Mutations in a minibinder against a Desulfobacterales nucleotidyl transferase domain

A phenylalanine on a target helix sits at the centre of this site, with hydrophobic binder side chains gathered around it and charged residues at the rim. The target is a polymerase nucleotidyl transferase domain-containing protein from Desulfobacterales, and the binder has 94 residues. All structures and binding changes described here are computed predictions, not experimental observations.

Target sequence: MQKELTYKDIIDSLKTEKDFLCSKYGVIEIGLFGSYVSGTPNKDSDIDLLIEFKEPRFEYIAGLTIYLEKKFNKNIEIIRKSKNIKNRFIQAIENQVIYV

Starting binder sequence: ELRYRRADGGLELRARRVSPDIAELEVVAPSRRIARVLEDDLGEVFDSLIREEGPDAVTLRLRSDRPFSPVAADNIDEAVRAFRDLILALLRAQ

The two are predicted to dock like this:
């Protein structure tokens, strides 16, 4: 039986692969938020990531999502950091985000 | 070629392969407000966006002229799921 995935496991894995993710998917910055950071994750919890891309393209976003879903065996939700995201949402999670 | 359709909160999503390397994605937004939110962000992410207004919904047709990664290109259901997740995440961030 697999142990529960923790936020530290996720952060350590992402730190290890950050250069690869930058090279393959154009990732500049990765932050973890949501239930894994707030301390309430369960086996059905999505991994919530706040990500900034150098060049936001669908193939990069989709490829990254699929890659990380397979890596962590969890659903991945990526919130893309952009000019179009409302400040209200960013302010609500800003102090909860752990950056890689 | 696969077509994938879901009705989540009034949204419909479709995808089909136009060629070995190109996919066309559609989202049917139930209102002009939702369509505008999607159009502003998705126009930055895709190579082309065509907007079609109907009486009760707005359809956005989106194309990327670059192939998906080998993982995404080999499994259109995963690509549609990633597209859905992108849409839902964008709406959540509003």
């Amino acid at each position: 039986m697999q142990k529960e995935l923790t936020y530290k496991d996720i952060i350590d894995s992402l730190k290890t692969e950050k250069d690869f993710l930058c090279s393959k998917y154009g990732v500049i910055e990765i932050g973890l938020f949501g239930s894994y950071v707030s301390g309430t994750p369960n086996k059905d919890s999505d991994i919530d990531l706040l990500i900034e891309f150098k060049e936001p393209r669908f193939e990069y976003i989709a490829g990254l999502t699929i890659y990380l879903e397979k890596k962590f065996n969890k659903n991945i939700e990526i919130i893309r950091k952009s000019k179009n995201i409302k400040n209200r949402f960013i302010q609500a999670i800003e102090n909860q985000v752990i950056y890689v | 070629e696969l077509r994938y359709r879901r009705a989540d909160g009034g949204l419909e999503l479709r995808a089909r392969r136009v060629s070995p390397d190109i996919a066309e994605l559609e989202v049917v937004a139930p209102s002009r407000r939702i369509a505008r939110v999607l159009e502003d962000d998705l126009g930055e992410v895709f190579d082309s966006l065509i907007r079609e207004e109907g009486p009760d919904a707005v359809t956005l047709r989106l194309r990327s002229d670059r192939p998906f990664s080998p993982v995404a290109a080999d499994n259109i259901d995963e690509a549609v799921r990633a597209f859905r997740d992108l849409i839902l995440a964008l709406l959540r961030a509003q």

The central phenylalanine is target F58. Each round mutates the baseline, meaning the best binder so far, and is compared with it.

Round 1 tests D41Y, replacing an aspartate in the binder's first helix that forms a salt bridge with target R80. Predicted binding suffers greatly. The variant has no reliable placement on the target, plausibly because a bulky, neutral tyrosine cannot supply the charge that pairs with the arginine.

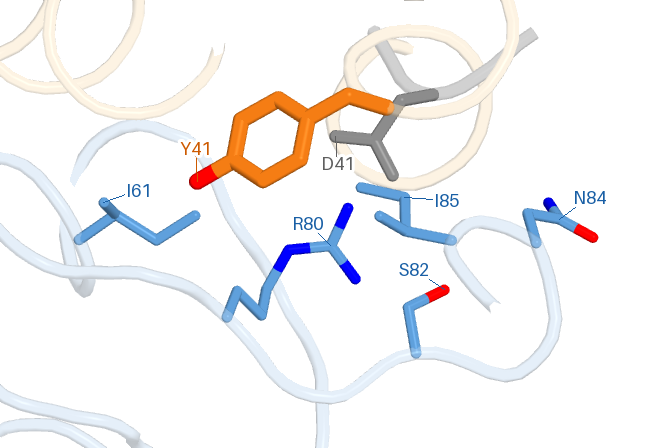
D41Y near target R80, S82 and N84, with the old side chain gray, the new one orange and target residues blue. These views use one predicted model apiece and draw its polar contacts as dashes; the discussion ignores those that don't recur across predictions.

Round 2 tests V45Y/D85M. Binder V45 rests against target R57, F58, I61 and R80 and shares a backbone hydrogen bond with F58, while binder D85 lies near the like-charged target E69. The modelled interaction weakens. Y45 keeps the valine's contacts and adds a hydrogen bond to target R80, but M85 finds no steady partner, and binder L86 and R92 lose contacts. The large ring may displace the binder's third helix, although either mutation could be responsible.

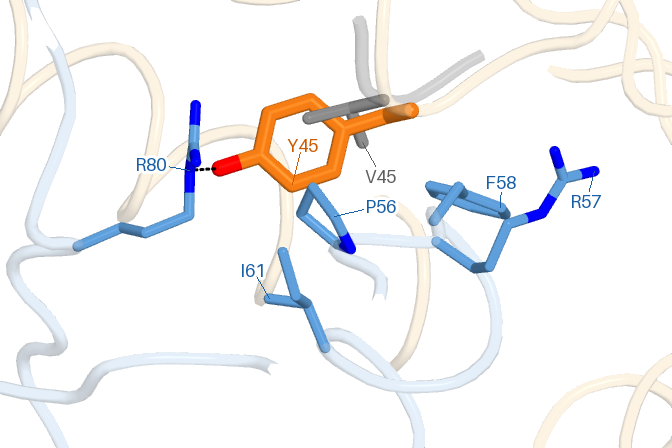
V45Y among target P56, R57, F58, I61 and R80.

Round 3 shortens the same valine with V45A. Binding is predicted to be weaker than that of the baseline. No dependable bound arrangement emerges, suggesting that a methyl group is too small to fill the space beside target F58 and I61.

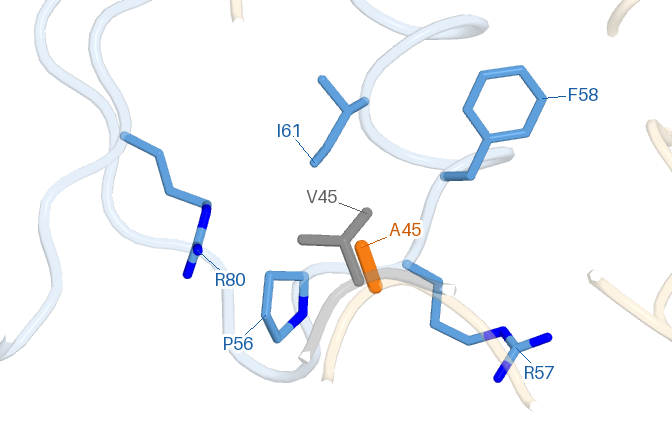
V45A beside target R57, F58 and I61.

Round 4 introduces E44F at another first-helix residue that pairs with target R80. The variant underperforms the baseline by a wide margin in predicted binding. Its position on the target is uncertain, and the likely cost is the loss of a negative charge beside the arginine.

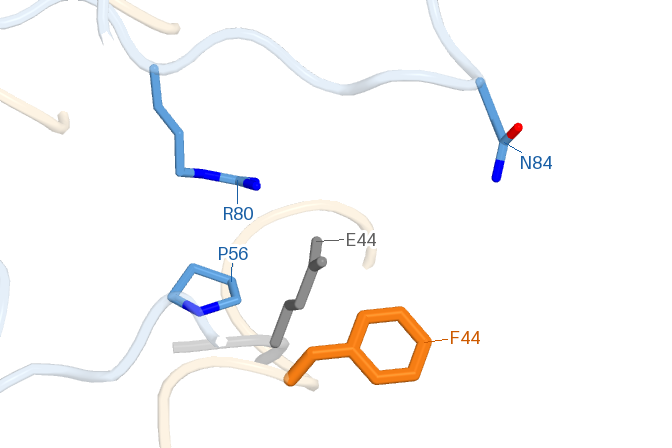
E44F with target P56, R80 and N84.

Round 5 tests D47W/F68N. Binder D47, on a strand, forms a salt bridge with target R57, and the binder loop residue F68 lies against target F58 and E59. Computed binding falls sharply. The complex cannot be modelled with confidence, and the lost charge pair, the lost aromatic packing or both may be the cause.

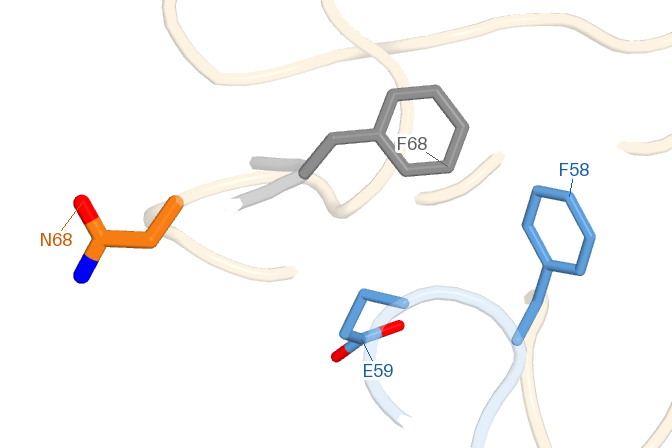
F68N near target F58 and E59, with the variant laid onto the earlier design's pose.

Round 6 applies V45F/F46I to the valine and its neighbour in the following binder loop, both of which touch target F58. The predicted interaction suffers severely. No clear binding mode remains. Both residues are still hydrophobic, so side-chain shape probably matters here, though the two effects cannot be separated.

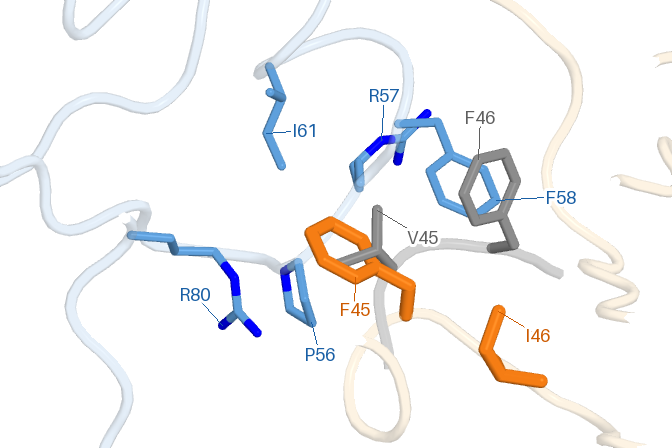
V45F/F46I with target R57, F58, I61 and R80.

Round 7 introduces S69P at a binder loop serine with no steady target contact. Predicted binding is stronger than that of the baseline, and this variant replaces the starting design. P69 packs against target Y25 and E59, and binder V71 reaches target G63, although binder L86 and A89 loosen their contacts. Proline offers a nonpolar ring and restricts the backbone, which may hold the loop against the target.

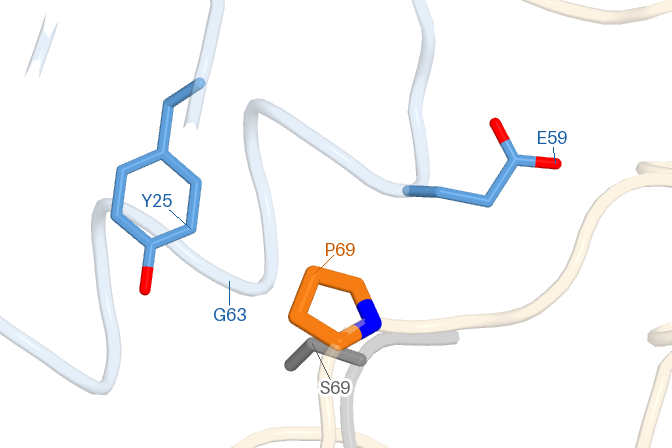
S69P with target Y25, E59 and G63.

Round 8 tests F46I/F83I, replacing a loop phenylalanine and a third-helix phenylalanine that both contact target F58. Modelled binding falls far short of the baseline. The binder has no trustworthy placement, perhaps because the shorter, branched isoleucines cannot enclose the target's ring as the aromatic pair does.

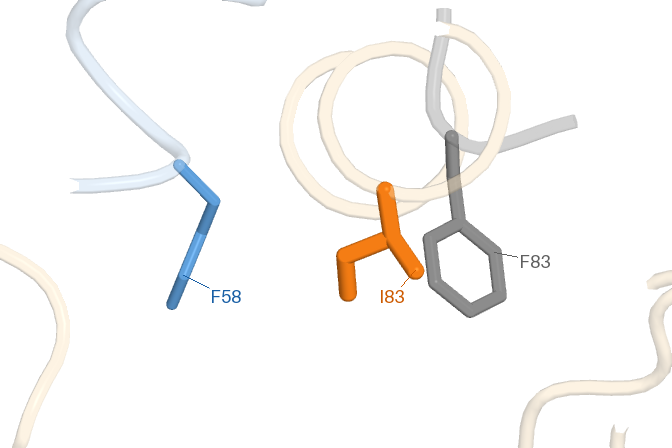
F83I beside target F58.

Round 9 tests V45A/N75S. Binder V45 lies against target R57, F58 and I61, whereas binder N75 only grazes target I66 and K70. Predicted binding suffers greatly. The bound arrangement is again unresolved. V45A alone is unfavorable in round 3 and probably contributes, but the baseline has since changed, so the share due to N75S is unclear.

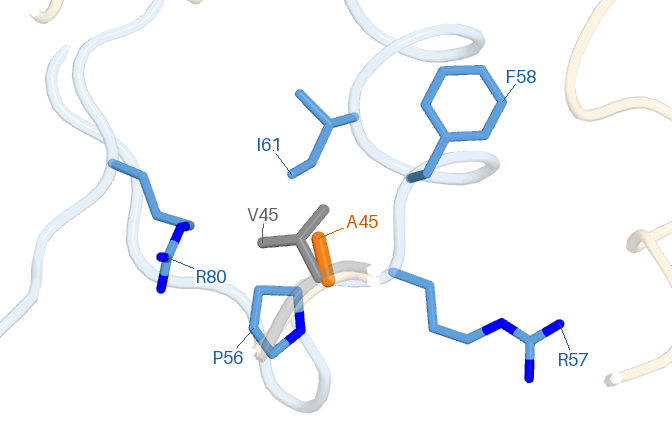
V45A among target P56, R57, F58, I61 and R80.

Round 10 places D85N/L86Y in the third helix, where D85 sits near target E69 and L86 only brushes target F58 and I61. The modelled interaction benefits, and both mutations join S69P in the baseline. N85 hydrogen bonds to target E69 and N75, while Y86 packs against target F58, I61 and R80 and hydrogen bonds to R80. The amide plausibly relieves charge repulsion, and the tyrosine seems to span the hydrophobic centre and its polar edge. Neither mutation is tested alone.

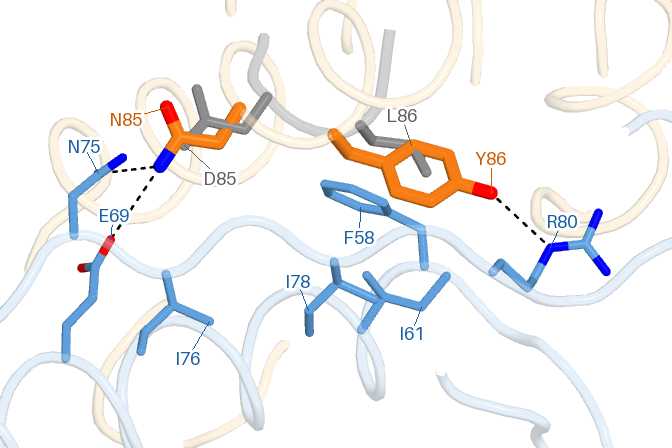
D85N/L86Y with target F58, I61, E69, N75 and R80.

Round 11 introduces F83H at a binder ring that leans on target F58. Binding is expected to be weaker than that of the baseline. H83 still touches F58, but binder L25 loses its contact with that ring, and binder V45 and S64 lose theirs with target R80 and E59, respectively. A polar imidazole may unsettle this hydrophobic cluster.

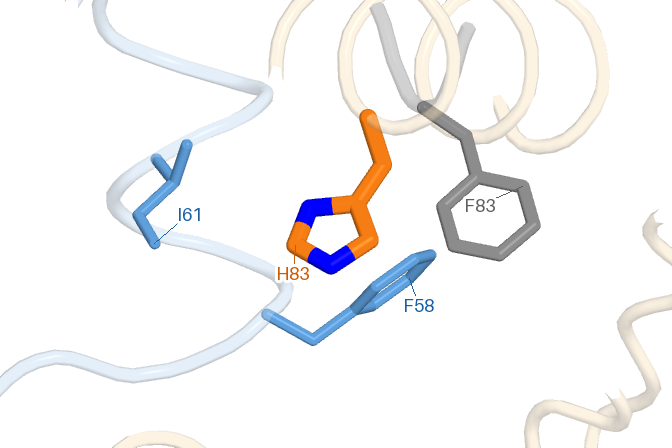
F83H beside target F58 and I61.

Round 12 tests L25M, on a binder strand where leucine contacts target F58. Predicted binding parallels the baseline, which is retained. M25 makes only glancing contact with the ring, suggesting that close packing from this position is dispensable.

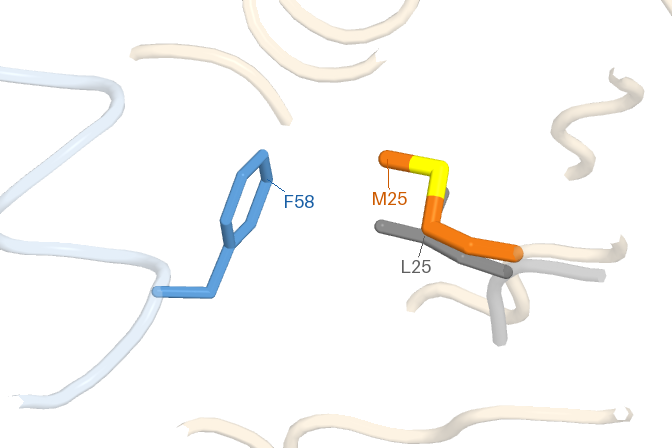
L25M beside target F58.

Round 13 tests L88Y/R92H in the third helix. L88 has no steady target partner, while R92 forms salt bridges with target D48 and E77. Computed binding deteriorates greatly. The binder adopts a different pose, with H92 hydrogen bonded to the backbone of target R80 and Y88 still unengaged. Loss of the long, positive arginine is a likely cause, although an effect of Y88 cannot be excluded.

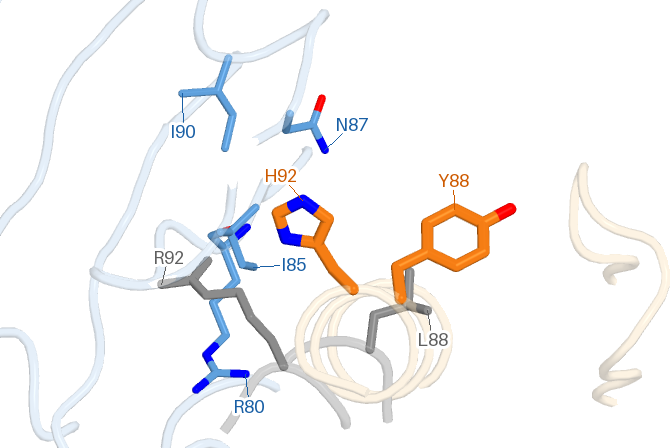
L88Y/R92H near target R80, I85, N87 and I90, with the old binder laid onto the new pose.

Round 14 applies D40S/E44Q to the first helix. D40 makes a backbone hydrogen bond with target N84, and E44 pairs with target R80 and K83. The predicted interaction is essentially unaffected, and the baseline stays. S40 has no lasting contact, but Q44 hydrogen bonds to target R80. Set beside round 4, this suggests that a polar partner for the arginine can suffice at position 44 even without a charge.

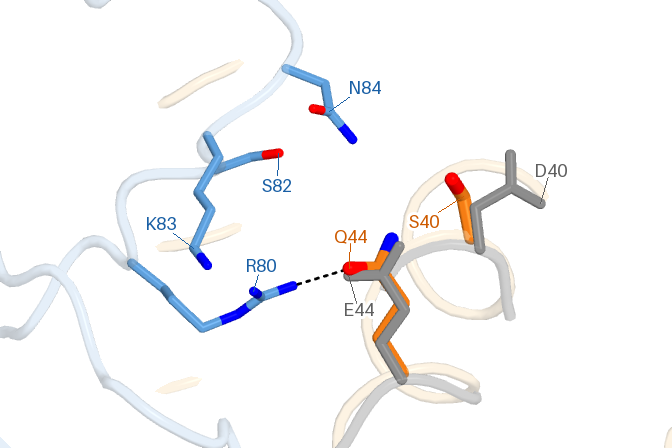
D40S/E44Q with target R80, S82, K83 and N84.

Round 15 tests R81D/Y86N. Binder R81 forms a salt bridge with target E69, and binder Y86 spans target F58, I61 and R80. In modelled binding, the variant underperforms the baseline. D81 has no steady partner, while N86 touches target I61 and hydrogen bonds to target T65 and the I78 backbone. These bonds apparently do not make up for the combined loss of the ring and the salt bridge.

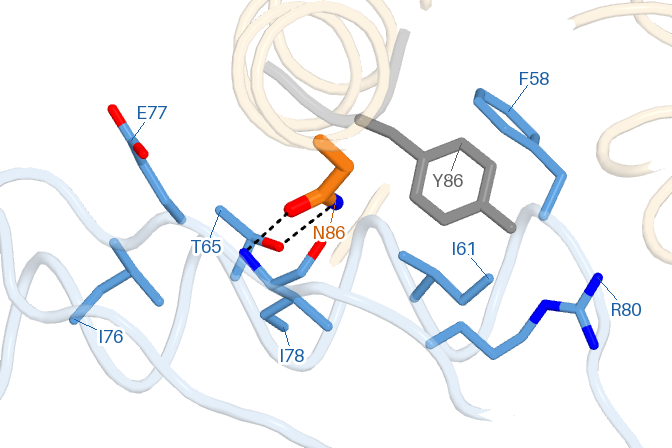
Y86N with target F58, I61, T65, I78 and R80.

Round 16 tests V45I/A89V. Binder V45 contacts target P56, R57, F58, I61 and R80, while A89 in the third helix scarcely reaches the target strand at E77, I78 and I79. Predicted binding improves, and both mutations are kept. V89 packs against target E77 and I79. I45 retains target P56, R57 and I61 but gives up R80 and F58, including the backbone hydrogen bond, while binder A79 now meets F58. Modestly larger branched side chains may fill the interface better, though neither can be credited separately.

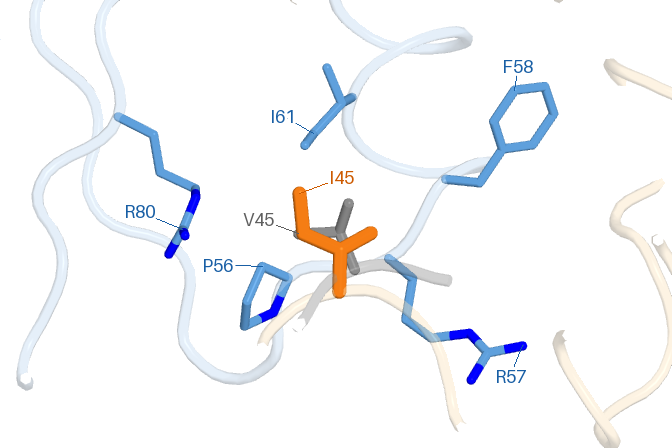
V45I among target P56, R57, F58, I61 and R80.

The best design overall is V45I/S69P/D85N/L86Y/A89V. It is predicted to bind far better than the starting design, and its interface is modelled with confidence.

Final binder sequence: ELRYRRADGGLELRARRVSPDIAELEVVAPSRRIARVLEDDLGEIFDSLIREEGPDAVTLRLRSDRPFPPVAADNIDEAVRAFRNYILVLLRAQ

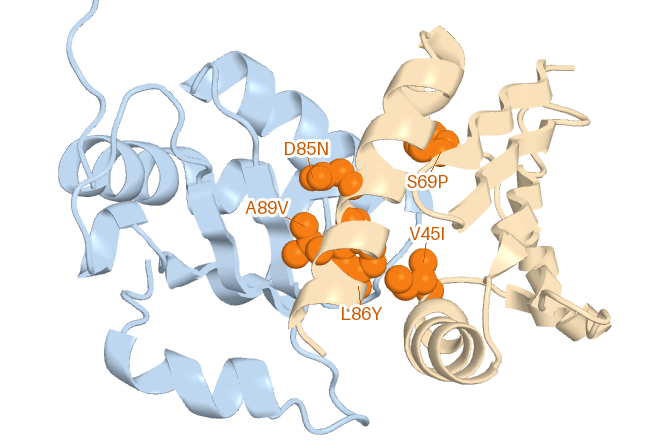
The final complex, with the target pale blue, the binder pale orange and side chains that differ from the start shown as orange spheres.

The predictions favor a binder that surrounds target F58 and I61 with well-fitted hydrophobic side chains: phenylalanines at binder positions 46 and 83, a medium-sized branched residue at 45, and a tyrosine at 86 that also reaches target R80. They also favor proline in the loop at 69, a neutral amide at 85 and valine at 89 against the target strand, though the evidence for 46, 85, 86 and 89 comes only from paired mutations. At the rim, the favored binder offers D41 and an acid or amide at 44 to target R80, and R81 and R92 to target E69 and E77. The predictions argue against aromatic rings at binder positions 41 and 44, alanine at 45 and histidine at 83. With less certainty about the individual cause, they also argue against a ring at 45 and against removing the binder's F68, D47 or R92.